Redesigning a minibinder against bacterial inosine-5'-monophosphate dehydrogenase

Target, bacterial inosine-5'-monophosphate dehydrogenase: MQSTTVKDWMKDLVVFINPDATVTEGLALMRHRYSDSLIIEKTSDNAAYGIVTSIDISDKIVAQGKNPAETKMRELMVSPVITVPLNMVIGECADLMLKHHIHHLPVADNSGNIVGMISSSDFLVVAEAMGTNFKERSLH

Starting binder: SSISFADLEAMSDEELEEDMDEIIDELKAAMRDPDADEEEISYLIYVLIQFILAYQERMQERAEQQ

The two are predicted to dock like this:
């Protein structure tokens, strides 16, 4: 049976970073872990997770001429993060992404722990593999 | 051809595949374009997901029919 839920489509490698880390440290971590998003950890002062994407950094830091070495992740994160449960069907997930204009959805378990991520790059990878198969068949 | 929200069930395999290739190309272009509208990117992702799900359903149905 083909998978139709968030659990079946998510990546279970989630990259976390401290809200007081610099944007430079965030960029290095994204590069090292091959991730275009970071989950900003909860702290005693901030009880909600946040999220930062590589597009956020490009738009908020690079395009605005800010110094990433002097800017903290908490300054550009979106918090609280919108999450989805493991058992949500992918169609509902797509509706949420469209409604909120978001491309990265962290996945939370029943305890609120972040256990995975669904992102636009995951869907694009799947679609590119399917598209490669289409082109291969068409050309032959 | 331009992407339309037609009845996906009515599309031929060739139509679905061709439209999916166009969506992939448009999405990749939009993701590289610094001026691209985030709402447009979100819409393209949504449409792409719908096409992926429709294609997977067809493949599952064919595998179950013997």
């Amino acid at each position: 049976m083909q998978s139709t839920t968030v659990k079946d489509w998510m990546k279970d490698l989630v990259v976390f970073i401290n809200p007081d880390a610099t944007v430079t440290e965030g960029l290095a971590l994204m590069r090292h872990r091959y991730s275009d998003s970071l989950i900003i950890e909860k702290t005693s002062d901030n009880a909600a997770y946040g999220i930062v994407t590589s597009i956020d950094i490009s738009d908020k830091i690079v395009a605005q001429g800010k110094n990433p070495a002097e800017t903290k992740m908490r300054e550009l994160m979106v918090s609280p993060v919108i999450t989805v449960p493991l058992n949500m069907v992918i169609g509902e997930c797509a509706d949420l992404m469209l409604k909120h204009h978001i491309h990265h959805l962290p996945v939370a378990d029943n305890s609120g722990n972040i256990v995975g991520m669904i992102s636009s790059s995951d869907f694009l990878v799947v679609a590119e593999a399917m598209g490669t198969n289409f082109k291969e068949r068409s050309l032959h | 051809s331009s992407i339309s929200f037609a009845d996906l069930e009515a599309m031929s395999d060739e139509e679905l595949e061709e439209d999916m290739d166009e969506i992939i190309d448009e999405l990749k272009a939009a993701m590289r374009d610094p001026d691209a509208d985030e709402e447009e990117i979100s819409y393209l992702i949504y449409v792409l997901i719908q096409f992926i799900l429709a294609y997977q359903e067809r493949m599952q149905e064919r595998a179950e029919q013997q």

All structures and changes in binding described here are computed predictions, unconfirmed by experiment.

1. Q: Binder Leu27 in helix 2 grazes target Leu124, and binder Ile49 in helix 3 rests on target Ala94 and Phe123. What do Leu27→Phe and Ile49→Trp do? A: The design ranks lower, so the starting binder remains the template, the best design so far. No reliable complex is predicted. The rings may be too bulky, though neither is tested alone.

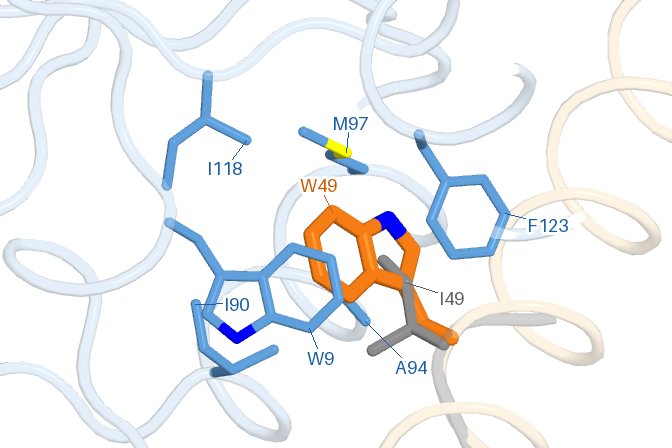
Ile49→Trp near target Ala94 and Phe123, with the old side chain gray, the new one orange and target residues blue. Dashes in these pictures mark polar contacts in a single prediction; the discussion ignores those that don't recur across predictions.

2. Q: Binder Lys28 touches target Leu124 and forms a salt bridge with target Glu128. In helix 3, binder Glu38 lies near target Asp59, and binder Ser42 hydrogen-bonds to target His103. How do Lys28→Ser, Glu38→Asp and Ser42→Asn fare? A: They score below the template. The binder's placement becomes uncertain, so loss of the salt bridge is only a possible cause.

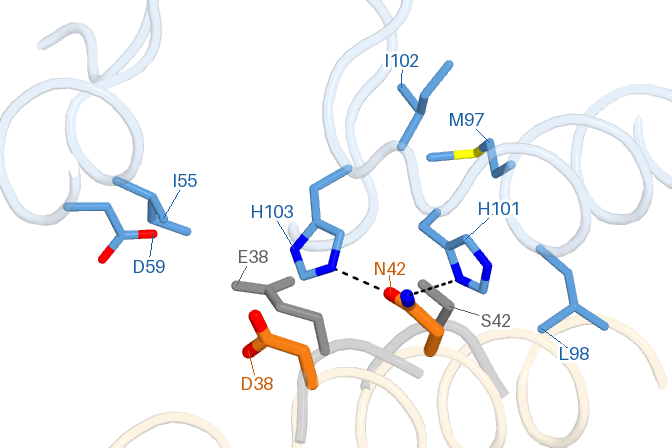
Ser42→Asn and Glu38→Asp with target Asp59, His101 and His103.

3. Q: Binder Asp25 has no steady partner, and binder Gln50 only brushes target Ala94. What if Asp25→Ser and Gln50→Val accompany Lys28→Phe, at the salt bridge to target Glu128? A: The set is predicted to impair binding and yields no dependable pose. Both rounds that remove Lys28 lose ground, hinting that its charge matters without proving it.

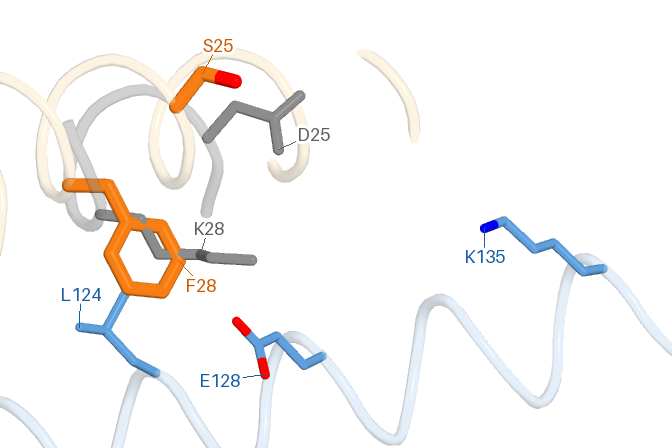
Lys28→Phe and Asp25→Ser with target Leu124, Glu128 and Lys135.

4. Q: Binder Tyr55 in helix 3 lies against target Met130 and Phe134. What follows from Tyr55→Ala? A: It ranks about level, and the template stays. Alanine still meets target Phe134 but not Met130. Helix 2 loses some contacts and gains others at target Leu124 and Lys135, which may compensate.

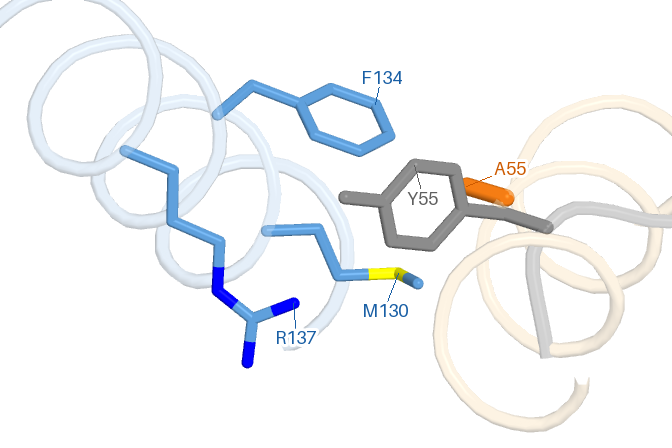
Tyr55→Ala with target Met130, Phe134 and Arg137.

5. Q: Binder Glu17 touches target Phe134 and pairs with target Arg137, while binder Ile24 and Leu48 together cover target Leu124, Ala127 and Glu128. What about Glu17→Arg, Ile24→Leu and Leu48→Ala? A: This is expected to be a weaker binder, and it cannot be placed with confidence. Repulsion between arginines or lost hydrophobic packing could be responsible.

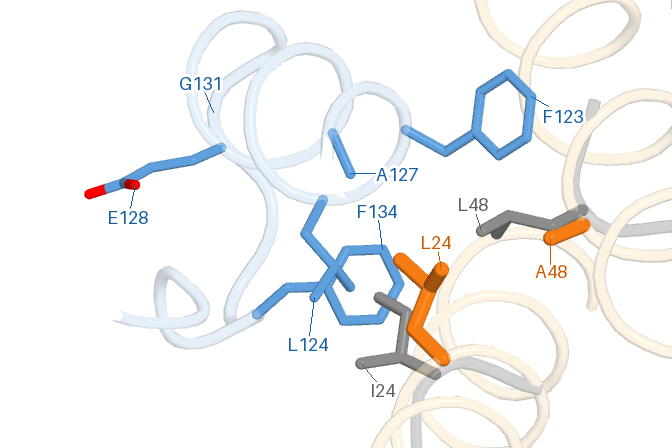
Ile24→Leu and Leu48→Ala with target Leu124, Ala127 and Glu128.

6. Q: Binder Met20 contacts target Met130 and Phe134, binder Ile45 contacts target His103 and Ser120, and binder Arg62 has no stable contact. What comes of Met20→Asn, Ile45→Ser and Arg62→Glu? A: The design scores above the template and takes its place. Binder Ser45 hydrogen-bonds to target Ser120, binder Glu62 and Asp13 form salt bridges with target Arg137, and binder Asn20 skims target Ala127 and Gly131. Better polar pairing probably helps, but no single replacement can be credited.

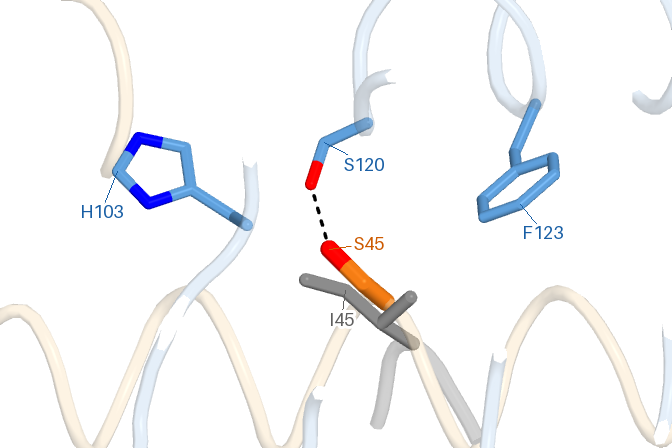
Ile45→Ser with target His103, Ser120 and Phe123.

7. Q: Binder Ile49 now sits against target Ile90, Ala94 and Phe123. What does Ile49→Val, one carbon smaller, do? A: It ranks far higher and becomes the template. Valine keeps the same partners, while binder Met59 gains target Arg137 and binder Gln56 loses target Met1. These contacts hardly explain so large a gain. A smaller side chain may let the helix seat better, consistent with the tryptophan in round 1.

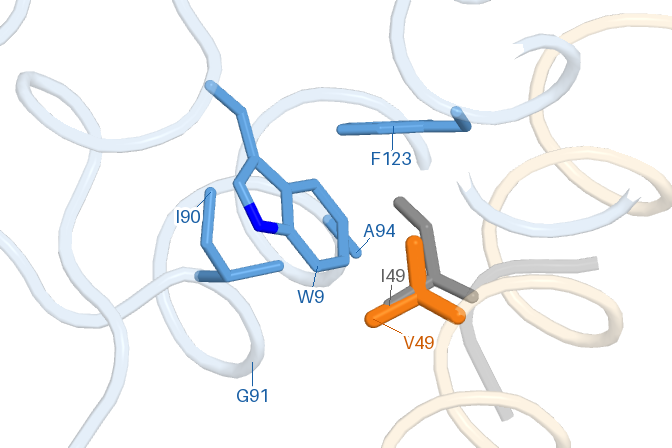
Ile49→Val with target Ile90, Ala94 and Phe123.

8. Q: Binder Glu17 in helix 2 lies along target Phe134 and Lys135. How does Glu17→Leu compare? A: It scores about the same and is not kept. Leucine holds both contacts and adds target Gly131, suggesting that either side chain supplies enough packing here.

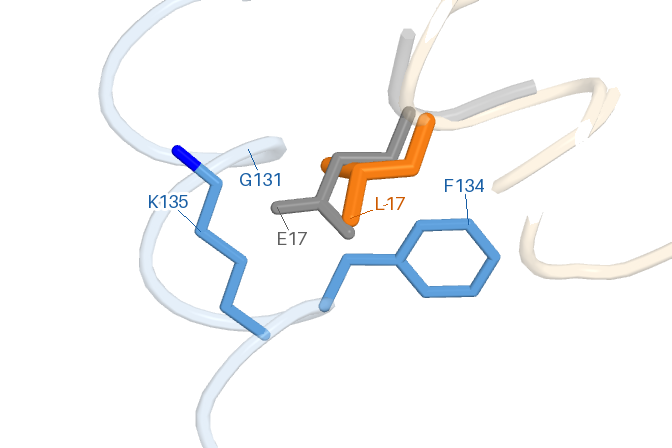
Glu17→Leu with target Gly131, Phe134 and Lys135.

9. Q: Binder Met31 touches target Ser120 and Ser121. Binder Tyr55 meets target Met130 and Phe134 and hydrogen-bonds to target Asn133. What happens with Met31→Leu and Tyr55→Met? A: The pair is predicted to improve binding and is carried forward. Binder Leu31 retains target Ser120, binder Met55 covers target Met130, Gly131 and Phe134, and binder Met59 gains target Asn133 and Phe134. Flexible methionine may fit this surface better than a rigid ring, although Leu31 could also contribute.

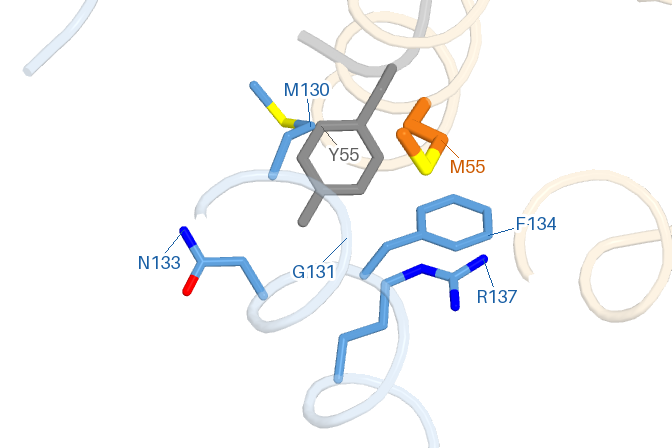
Tyr55→Met with target Met130, Gly131, Asn133 and Phe134.

10. Q: Binder Ser42 now leans on target His101. What is the effect of Ser42→Gly? A: It ranks lower and is dropped. Glycine makes only glancing contact with target Leu98 and His103, and binder Glu38 also loses target His101. Reduced packing and glycine's tendency to loosen helices are plausible causes.

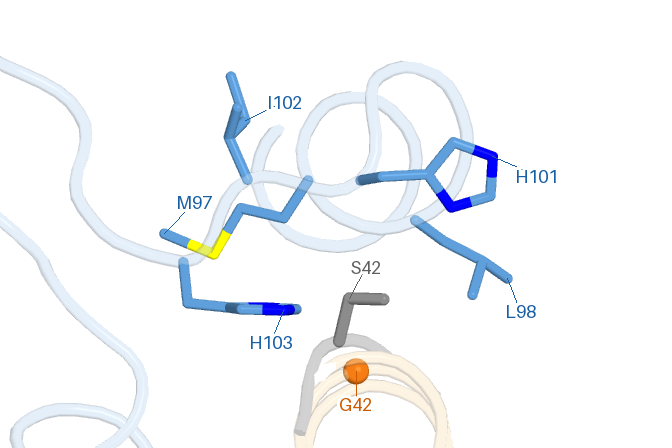
Ser42→Gly with target Leu98, His101 and His103.

11. Q: Binder Glu38 touches target Ile55 and His101, hydrogen-bonds to target His103 and sits near the like charge of target Asp56. Does Glu38→Asp matter? A: Predicted binding is essentially unchanged, so the template stands. Aspartate shifts its packing to target His103. Both the hydrogen bond and the acidic neighbour remain, which may explain the tie.

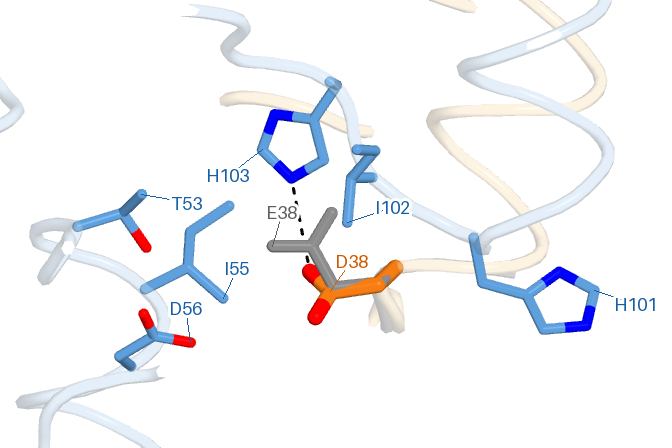
Glu38→Asp with target Ile55, Asp56, His101 and His103.

12. Q: Binder Tyr46 in helix 3 rests on target Leu98. Where does Tyr46→His rank? A: About level with the template, which keeps tyrosine. Histidine holds that contact, adds target Ala94 and hydrogen-bonds to target Asp95. The new bond may only repay the cost of taking polar groups out of water.

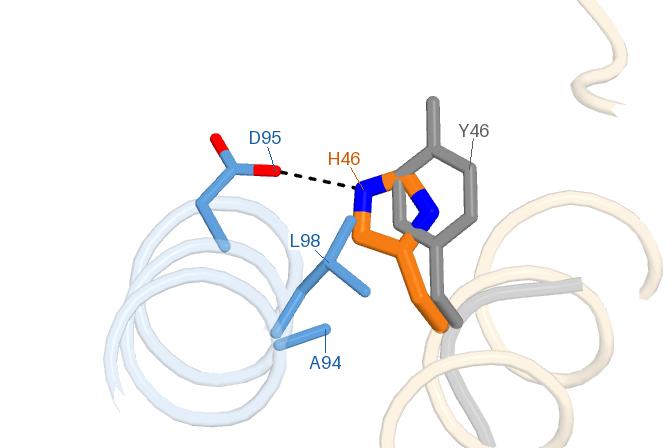
Tyr46→His with target Ala94, Asp95 and Leu98.

13. Q: Binder Glu17 contacts target Phe134 and Lys135, and binder Met55 spans target Met130, Gly131 and Phe134. What do Glu17→Leu and Met55→Ala do together? A: They are expected to give a weaker binder. Leucine picks up target Gly131 as alanine loses it, and binder Asp21 loses its salt bridge to target Lys135. Given round 8, suspicion falls on alanine's smaller surface, although it matched tyrosine in the starting binder.

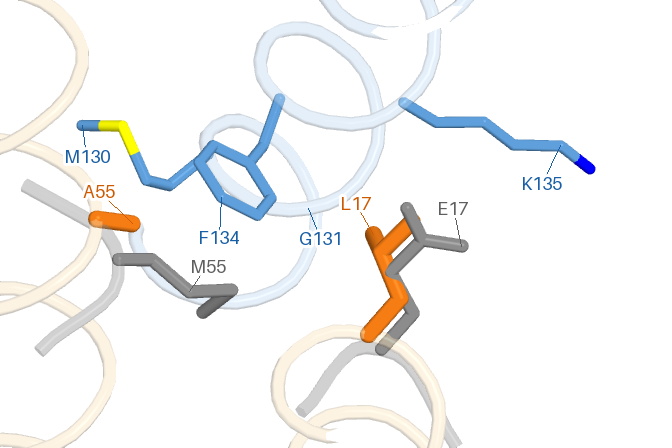
Glu17→Leu and Met55→Ala with target Met130, Gly131, Phe134 and Lys135.

14. Q: Binder Asp21 pairs with target Lys135, while binder Met55 and Arg58 both press on target Phe134. How do Asp21→Glu, Met55→Ala and Arg58→Val fare? A: They score far below the template. Binder Glu21 preserves the salt bridge, but alanine reaches only target Phe134, valine has no lasting contact, and binder Glu62 stops packing against target Arg137. Shortening side chains on neighbouring turns probably undermines this end of helix 3, though the effects are not separated.

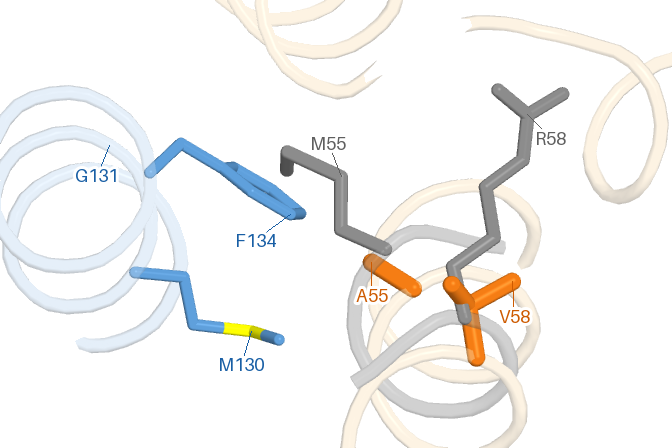
Met55→Ala and Arg58→Val with target Met130, Gly131 and Phe134.

15. Q: Binder Glu26 has no regular partner, and binder Glu38 meets target Ile55, His101 and His103. What about Glu26→Gln with Glu38→Asp? A: The ranking hardly moves, and neither is kept. Glutamine also finds no partner, while aspartate holds both target histidines, so the interface probably changes little.

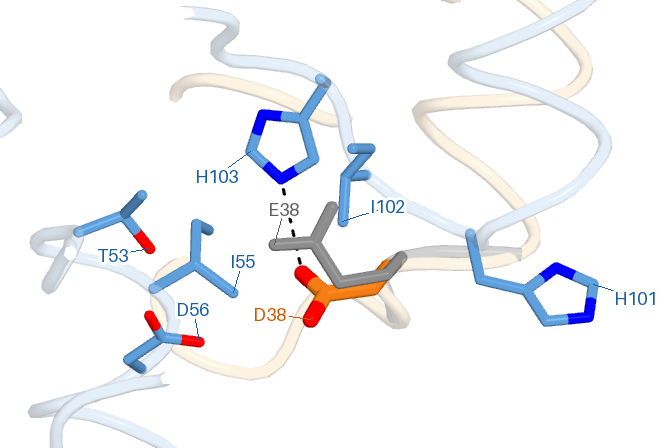
Glu38→Asp with target Asp56, His101 and His103.

16. Q: Binder Glu17 still lies on target Phe134 and Lys135. What does Glu17→Leu do alone in this template? A: It scores about the same, and the template stays. Leucine adds target Gly131, and the bridge from binder Asp21 to target Lys135 disappears. Both also happen in round 13, which points to Met55→Ala as the cause of that decline.

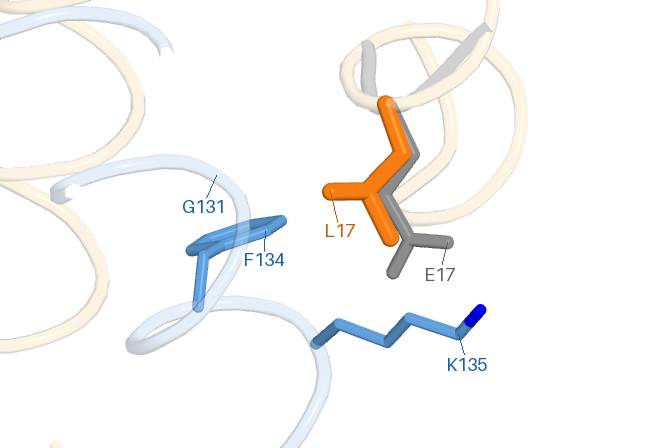
Glu17→Leu beside target Gly131, Phe134 and Lys135.

The best design is the template from round 9, carrying Met20→Asn, Met31→Leu, Ile45→Ser, Ile49→Val, Tyr55→Met and Arg62→Glu. It ranks far higher than the start, and its interface is predicted with confidence.

Final binder: SSISFADLEAMSDEELEEDNDEIIDELKAALRDPDADEEEISYLSYVLVQFILAMQERMQEEAEQQ

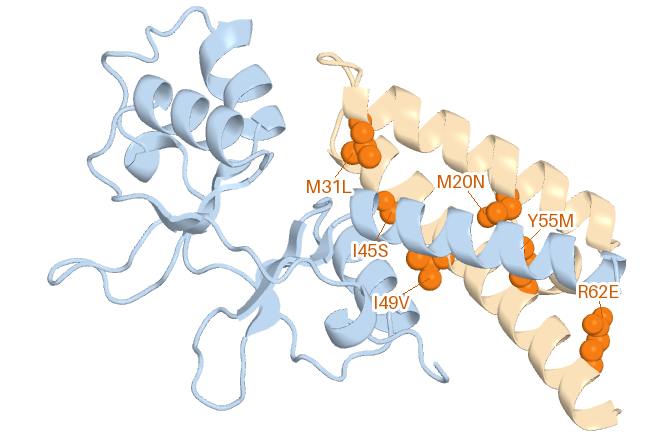
The final complex, with the target pale blue, the binder pale orange and side chains that differ from the start as orange spheres.

So what does this target want? The predictions favor a hydrophobic core in which binder Ile24, Leu48, Val49 and Ile52 cover target Ile90, Ala94 and the helix from Phe123 to Met130. Compact valine at binder position 49 has the clearest support. Around target Phe134, they favor long, flexible side chains, especially binder Met55, flanked by Arg58 and Met59. The favored polar pairs, tested only within combined replacements, are binder Ser45 with target Ser120, binder Glu62 with target Arg137, and binder Lys28 with target Glu128.

Binder positions 17, 26, 38 and 46 tolerate leucine, glutamine, aspartate and histidine respectively, without predicted gain. The predictions disfavor glycine at 42 and trimming Met55 to alanine. Less certainly, they also argue against a bulky ring at 49 and against losing binder Lys28, Leu48 or Arg58.